The target is molybdenum cofactor guanylyltransferase from Actinomycetota.

Target sequence: MGRDKATTTLEGRTLFDWVYTALSQVVPEVVVAGRQAIQGVRSVPDTLAGGRGPSAGIITGLMEAKGRSILVVAVDQPWVRPATLAALLDVRPQPATPLDGRLQVTCSTYTPRCIPILEEAARKEGSLQPVIPQLEGTAIPPEHWRSWGEDGRSWFSVDTPGDLQEGRSRYGTPGAR

Starting binder sequence: MELRIYIDPIEDGRPDEYVIIIEYGNYEIVIYIIDGKAYIIIRESDPDDPDNFTDEYIFLDLR

Here is the predicted structure of the unmutated complex.
């Protein structure tokens, strides 16, 4: 997901490169869900027929994890902080999802028990927002993730060139922390 | 051609919930058993390039 955005550059590196670098600091293996291969990185196509949106990619990751939980970060979130990812991995119960106005479903953990609800959401092409509460995880409130030093940069998404400029103005260069 | 079968509990799963992994030649089958349902991926890889593969997804309601 977001593979066309992965070729957009920020400070001489692709958005994907920033995200991959952050994930690599906190987990032993990084996998990209989707159709487009990225050199040097294991890519897995989305396997759920008719599925769209983040649910399909999350299910793909859970299948690759073969019984274990996963940490999900969208490729268009280049300011994601390794410290925030490490803190997310420690939150229980899972899924652990930051709340910042909305649930940040593409900067979150997921468990295999999430698969039935995620599969239904993917098949119906629905938003993850209304299904996350059914997963009986943790919605992490701002006062809690702010205590990690997080200011919302980790889930700031770049969809447009305007977003890129806004992110640079707010957060500077990715990977500083 | 070597057959390997792994059956493991899923992380934070109930006692009757599993992941089953079957490896046979250039095939890998991953099966999640969750809440009476099976979520199955069948992967066939190029024998000369394991990163070149096709997947088939199957969902079964076992009840």
């Amino acid at each position: 997901m977001g593979r066309d955005k992965a070729t957009t550059t920020l400070e001489g590196r692709t958005l994907f490169d920033w995200v991959y670098t952050a994930l690599s600091q906190v987990v032993p293996e990084v996998v990209v869900a989707g159709r487009q291969a990225i050199q040097g990185v294991r890519s897995v196509p989305d396997t759920l027929a008719g599925g769209r949106g983040p649910s399909a990619g999350i299910i793909t990751g859970l299948m690759e994890a073969k019984g274990r939980s996963i940490l999900v970060v969208a490729v268009d979130q280049p300011w994601v902080r390794p410290a925030t990812l490490a803190a997310l991995l420690d939150v229980r119960p899972q899924p652990a999802t930051p709340l910042d106005g909305r649930l940040q479903v593409t900067c979150s953990t997921y468990t295999p028990r999430c698969i039935p609800i995620l599969e239904e959401a993917a098949r119906k092409e629905g938003s993850l927002q209304p299904v996350i509460p059914q997963l009986e995880g943790t919605a992490i409130p701002p006062e809690h993730w702010r205590s990690w030093g997080e200011d919302g940069r980790s889930w700031f998404s770049v969809d447009t060139p305007g977003d890129l400029q806004e992110g640079r103005s707010r957060y500077g260069t990715p990977g500083a922390r | 051609m070597e057959l390997r079968i792994y059956i493991d509990p899923i992380e934070d799963g109930r006692p009757d919930e599993y992941v089953i992994i079957i490896e046979y030649g250039n095939y890998e089958i991953v099966i999640y058993i969750i809440d009476g349902k099976a979520y199955i991926i069948i992967r066939e890889s190029d024998p000369d390039d394991p990163d070149n593969f096709t997947d088939e997804y199957i969902f079964l309601d076992l009840r």

All structures and binding effects described here are computed predictions and should not be taken as experimental measurements.

The first design carries D12G, which may leave the binder about as potent as the starting sequence in the prediction. The binder's D12 sits in a loop and only grazes target T111 and R113, and glycine still grazes R113. An acid near an arginine can look useful, but this one forms no salt bridge, which probably explains why it is dispensable. The starting sequence remains the template, the best design so far and the one on which the next mutations are made.

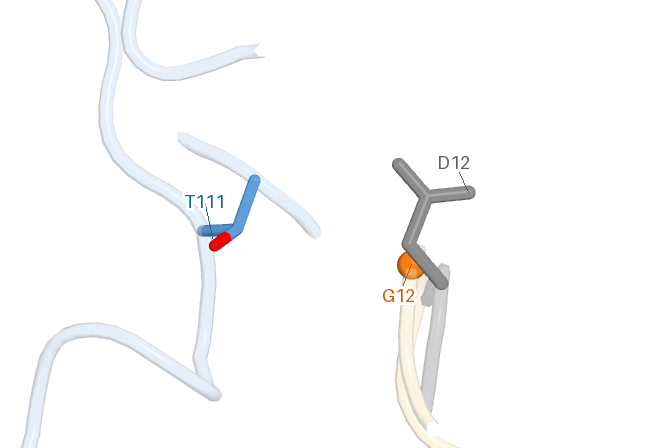
D12G near target T111, with the old side chain in gray, the new one in orange and target residues in blue. Here and below, any dashes link polar atoms that lie close in one sampled model; the description keeps to bonds found in a majority of the models.

What Y32I does, according to the model, is boost binding. On the binder's third strand, Y32 hydrogen bonds to the backbone of target L62 and G67 and lies against L62, M63, G67, P112 and I115. Isoleucine gives up the hydrogen bonds and keeps only the hydrophobic contacts with M63 and I115. Meanwhile, binder I10 gains contact with target G67, and binder Y39 with target M63. A plausible reading is that the smaller side chain lets its neighbors settle onto the surface. This design becomes the template.

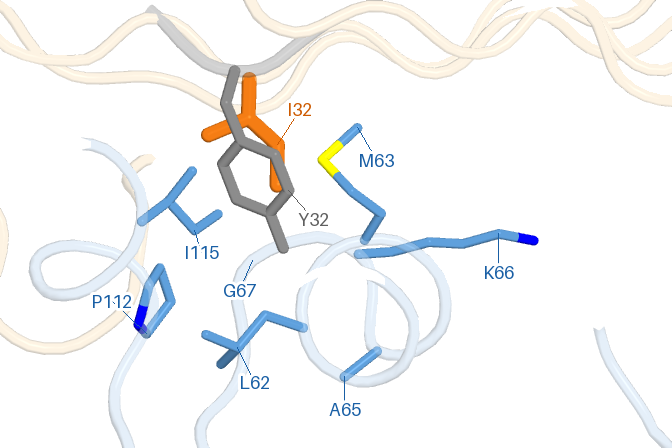
Y32I with target L62, M63, A65, K66, G67, P112 and I115.

Next comes E28R+Y39H+I40V, and its predicted consequence for complex formation is a large loss. Binder E28, on the third strand, forms a salt bridge with target K66. Arginine pairs with target E64 instead, but brings a positive charge close to R42 and K66. On the fourth strand, H39 keeps the tyrosine's contacts with target M63, I115 and E119 but loses P116, while position 40 hardly touches M63 with either side chain. Binder V30 also leaves target K66. Charge repulsion and poorer packing are both reasonable suspects, and we keep the template.

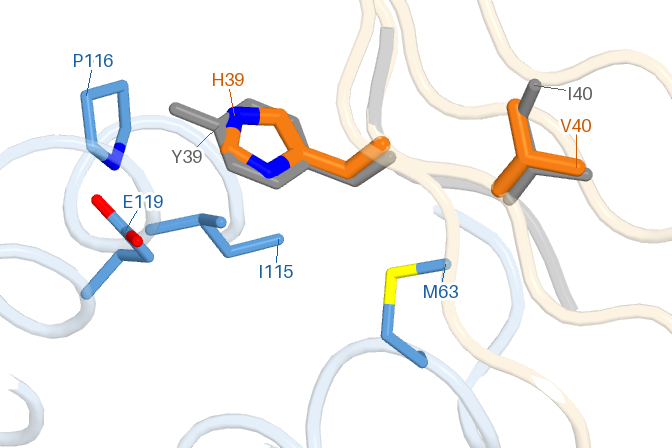
Y39H+I40V with target M63, I115, P116 and E119.

If R14Y+E17D+V30L were made, binding would be expected to weaken. At binder loop position 14, tyrosine replaces a like-charge encounter with target R113 by a hydrogen bond and packing. On the third strand, L30 adds target M63 to the valine's contact with K66, and binder E11 picks up target R68. Against these apparent gains, shortening the loop residue E17 to aspartate breaks its salt bridge with R113. That lost pair may matter, although the three mutations cannot be separated here. None is carried forward.

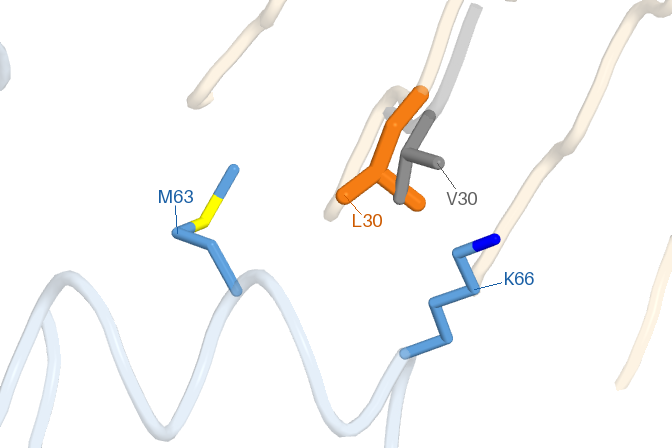
V30L with target M63 and K66.

Grafting I10S+D12E+R43N onto the template greatly loosens its modelled grip on the target. Binder I10 rests on target G67 and P112, whereas the small, polar serine finds no lasting contact. E12 is as peripheral as D12. On the fourth strand, N43 sheds the arginine's proximity to target R42 but also its salt bridge with E64. Binder E11 loses its backbone hydrogen bond to target G67, and binder V19 and I34 lose packing. New contacts elsewhere, including a salt bridge from binder K37 to target E119, apparently fail to compensate. The template stays.

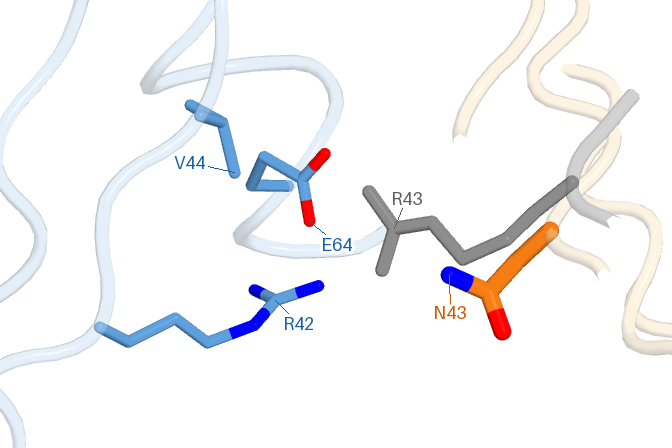
R43N with target R42, V44 and E64.

Put simply, I10M+V30P+F59D is predicted to make the binder stick much less tightly. M10 keeps target P112 but loses G67. P30 scarcely reaches target K66, and proline, lacking a backbone NH, generally suits a strand poorly. On the fifth strand, F59 lies against target E119, so aspartate puts one acid beside another, even though it pairs with target R123. Binder E11 and V19 also lose packing on target S69 and G67, respectively. Any of the three mutations could contribute, and all are discarded.

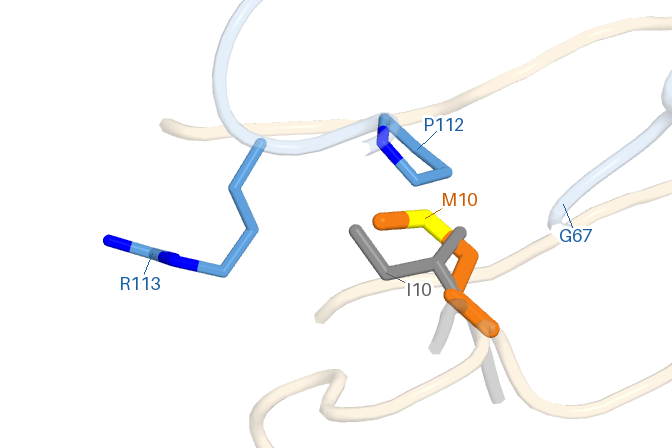
I10M with target G67, P112 and R113.

R14Y+E17D+V19K may render the binder far less potent than the template, going by the prediction. Y14 leans on target R113, and D17 has no stable contact. On the second strand, V19 lies against target K66 and G67. Lysine trades this for a hydrogen bond to the K66 backbone and places its charge near target R68. Binder I10 loses G67, and binder E11 loses hydrogen bonds to the backbone of G67 and S69. R14Y+E17D did less harm alongside V30L, which suggests that lysine suits this positively charged target loop poorly. The template is unchanged.

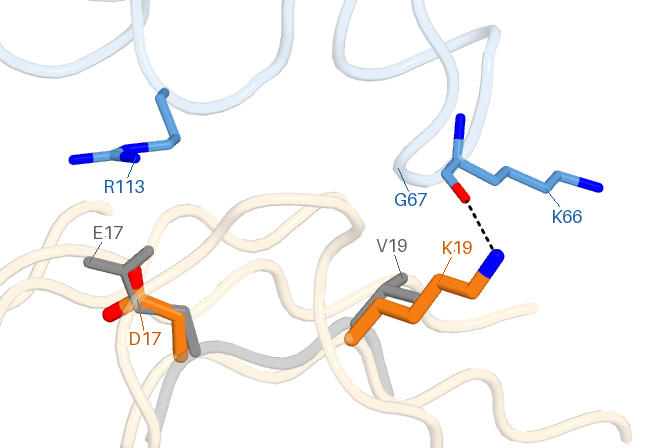
V19K+E17D with target K66, G67 and R113.

What G13D+Y39V+Y57V does, in the model, is reduce binding sharply. In the template, binder loop residue G13 just brushes target R113. Y39 spreads over target M63, I115, P116 and E119, and Y57, on the fifth strand, covers T47 and L48. The variant cannot be placed reliably on the target, so we have no new contacts to read. Valine probably cannot cover the surface these rings do, and losing glycine may strain the loop. We keep the template.

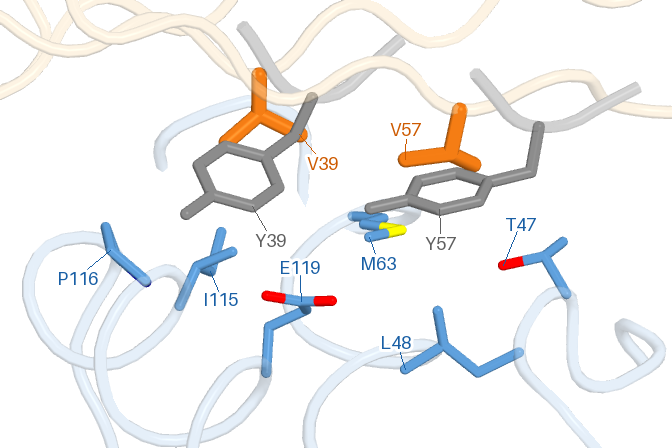
Y39V+Y57V with target T47, L48, M63, I115, P116 and E119.

For E2K, the computed consequence for complex formation is essentially no difference. Position 2 lies in a loop at the binder's N-terminus, and neither side chain holds a contact with the target. Even a charge reversal seems to matter little away from the interface. The template retains E2.

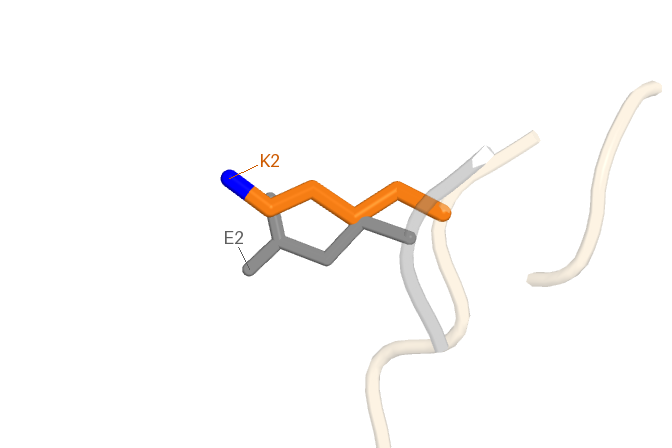
E2K, with no target residue near enough to draw.

If M1Q+E17D+I41R were made, binding would be predicted to improve. The binder's first residue stays out of contact, and this time D17 preserves the salt bridge with target R113. On the fourth strand, I41 packs against target M63, whereas arginine forms a salt bridge with E64, at the price of lying near K66. Binder Y57 now reaches M63 and binder E11 reaches target R68, while binder V19 loses target G67. The new charge pair is an attractive explanation, but I41R is not tested alone. All three mutations enter the template.

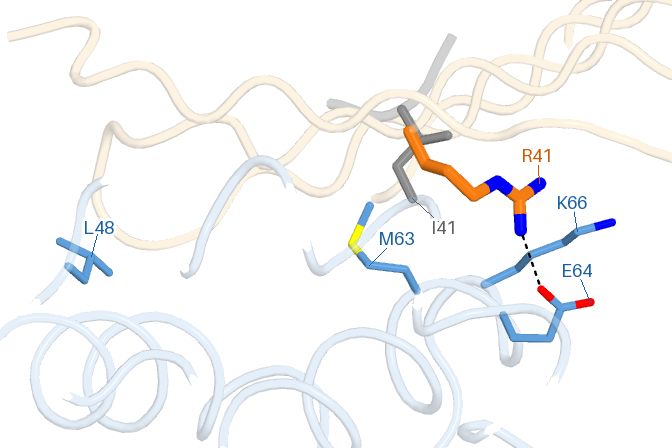
I41R with target L48, M63, E64 and K66.

Grafting F53H onto the template leaves its predicted grip about the same. On the binder's fifth strand, F53 has no persistent contact in this template, and histidine rests against target V44. An added contact need not bring a gain, perhaps because this one lies at the edge of the interface. F53 is retained.

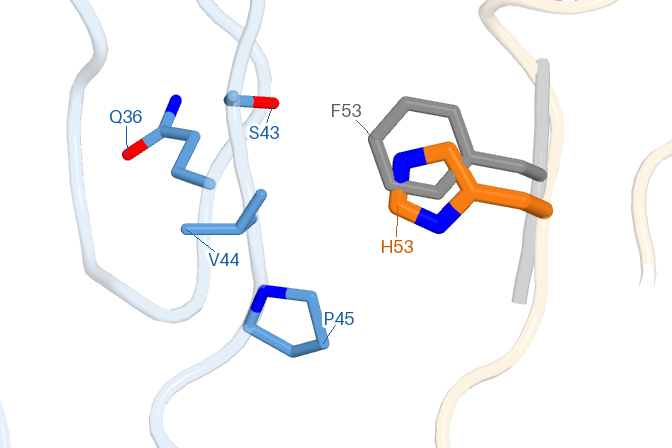
F53H with target Q36, S43, V44 and P45.

Put simply, R41K is expected to let the binder stick much as before. Lysine keeps the salt bridge to target E64 and avoids the arginine's closeness to K66, although binder D55 now lies near the similarly charged E64. Either long, basic side chain appears to serve here. The template keeps arginine.

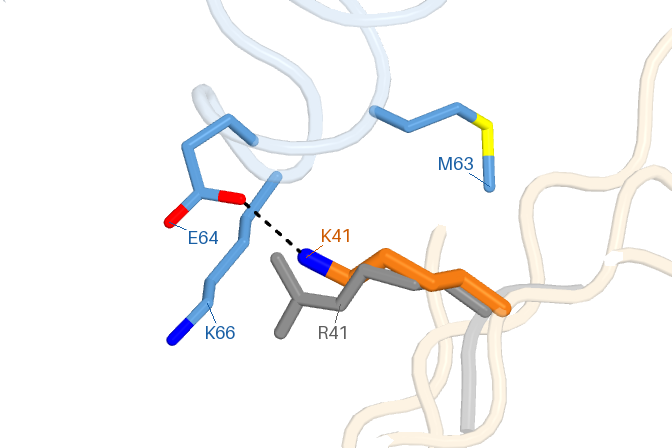
R41K with target M63, E64 and K66.

D8G may render the binder more potent than the template, as modelled. Position 8, on the binder's first strand, has no steady contact with the target before or after. Elsewhere, binder V19 regains target G67, and binder I34 loses target P112 and I115. These contacts do not explain the gain. Glycine might help the nearby loop adjust, but that is conjecture. D8G joins the template.

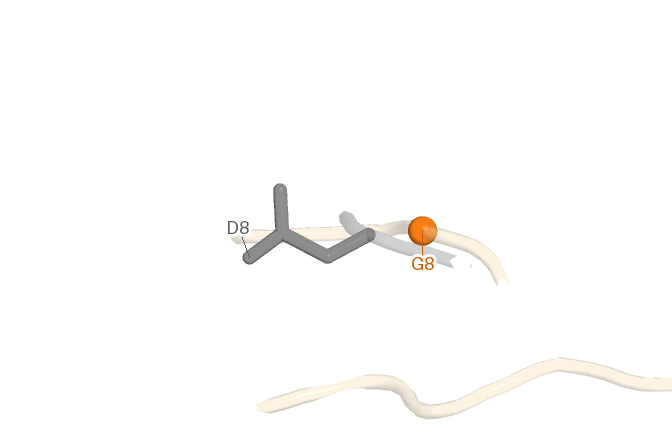
D8G, with no target residue close enough to show.

What I21P+E28Q+R41N does to predicted binding is cut it severely. In the template, binder I21, on the second strand, lies against target K66, while binder E28 pairs with K66 and binder R41 with target E64. The variant yields no trustworthy bound arrangement. Neutral amides cannot form those salt bridges, and proline may disturb the strand, so both the interface and the fold could be at fault. The template stands.

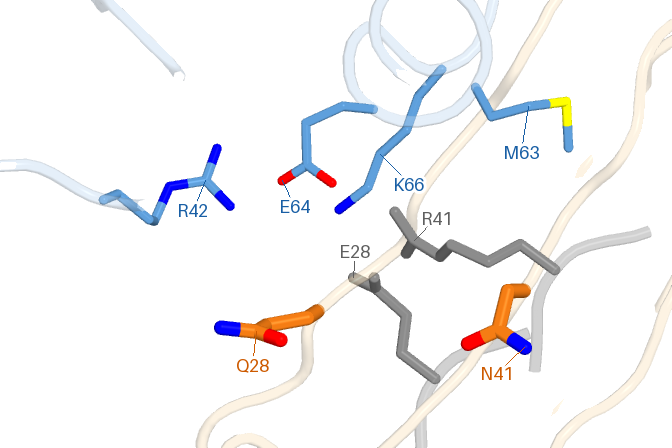
R41N+E28Q, laid onto the template's pose, with target R42, M63, E64 and K66.

With I10Y, the modelled effect on complex formation is a large loss. Tyrosine keeps the isoleucine's contacts with target G67 and P112 and adds R113. Binder I34 regains target P112 and I115, and binder Y39 hydrogen bonds to target E119. However, binder E11 loses packing on target S69, and binder V19 on G67. This single mutation shows that the side chain at position 10 matters, possibly because a bulky ring shifts how the binder sits on the target loop. I10 stays.

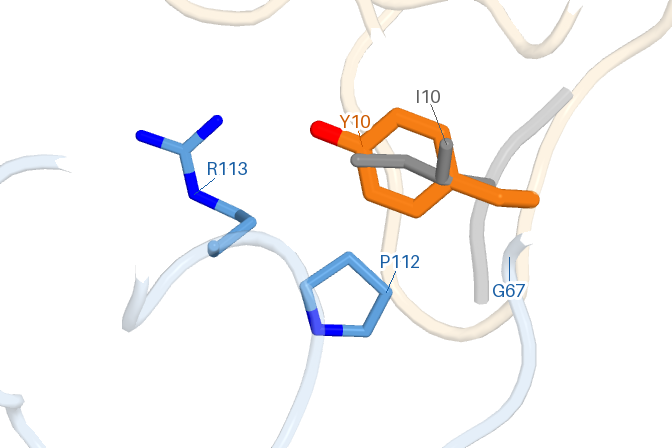
I10Y with target G67, P112 and R113.

If I10L+D12G+R41I were made, predicted binding would probably be compromised. L10 holds target P112 but not G67, and G12 remains marginal. I41 returns to target M63 and gives up the salt bridge with E64. Binder E11 loses a hydrogen bond to target S69, while binder Y57 and F59 lose target M63 and E119, respectively. D12G alone was neutral on the starting sequence, so positions 10 and 41 are the likelier causes. The template is kept.

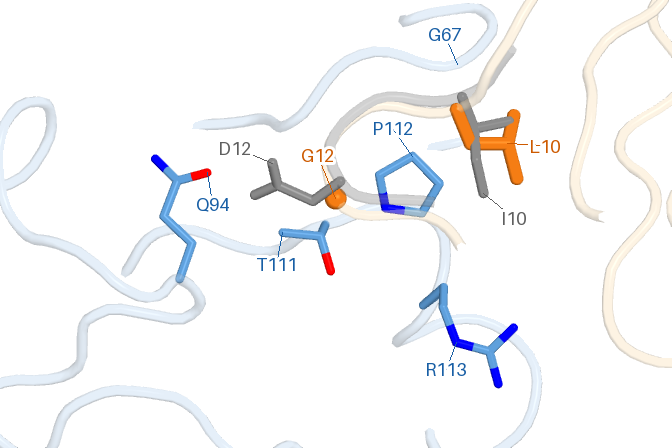
I10L+D12G with target G67, Q94, T111, P112 and R113.

The best design overall therefore carries M1Q+D8G+E17D+Y32I+I41R. It is predicted to bind far better than the starting sequence, and its interface is modelled with confidence.

Final binder sequence: QELRIYIGPIEDGRPDDYVIIIEYGNYEIVIIIIDGKAYIRIRESDPDDPDNFTDEYIFLDLR

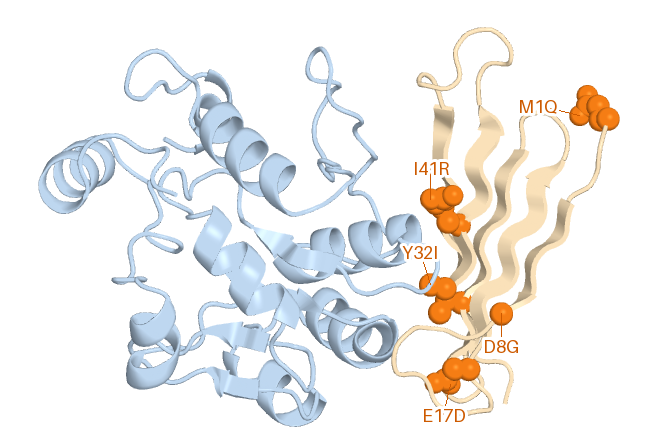
The final complex, with the target in pale blue, the binder in pale orange and side chains that differ from the start as orange spheres.

For this target, the predictions favor hydrophobic packing on the helical residues M63, I115 and P116, with a compact isoleucine at binder position 32 and the ring of Y39 nearby. Binder Y57 and F59 extend that cover over target M63, L48 and E119. Along the target's K66 to S69 loop, the best model uses the aliphatic binder residues I10, V19, I21 and V30, together with the hydrogen bonds of E11. Isoleucine is preferred at position 10, where it spans target G67 and P112.

Around this packing, the predictions favor complementary charges: an acid at binder position 28 for target K66, acids at 17 and 35 for target R113, and arginine or lysine at 41, with R43, for target E64. They also favor glycine at binder position 8, while positions 2, 12 and 53 tolerate the single mutations tried. The clearest thing to avoid is tyrosine at position 10. On the weaker evidence of combined mutations, the predictions also argue against proline in the strands, shrinking Y39 and Y57, a positive charge at 19 or 28, an acid at 59, and removing the salt bridges to target E64 and K66.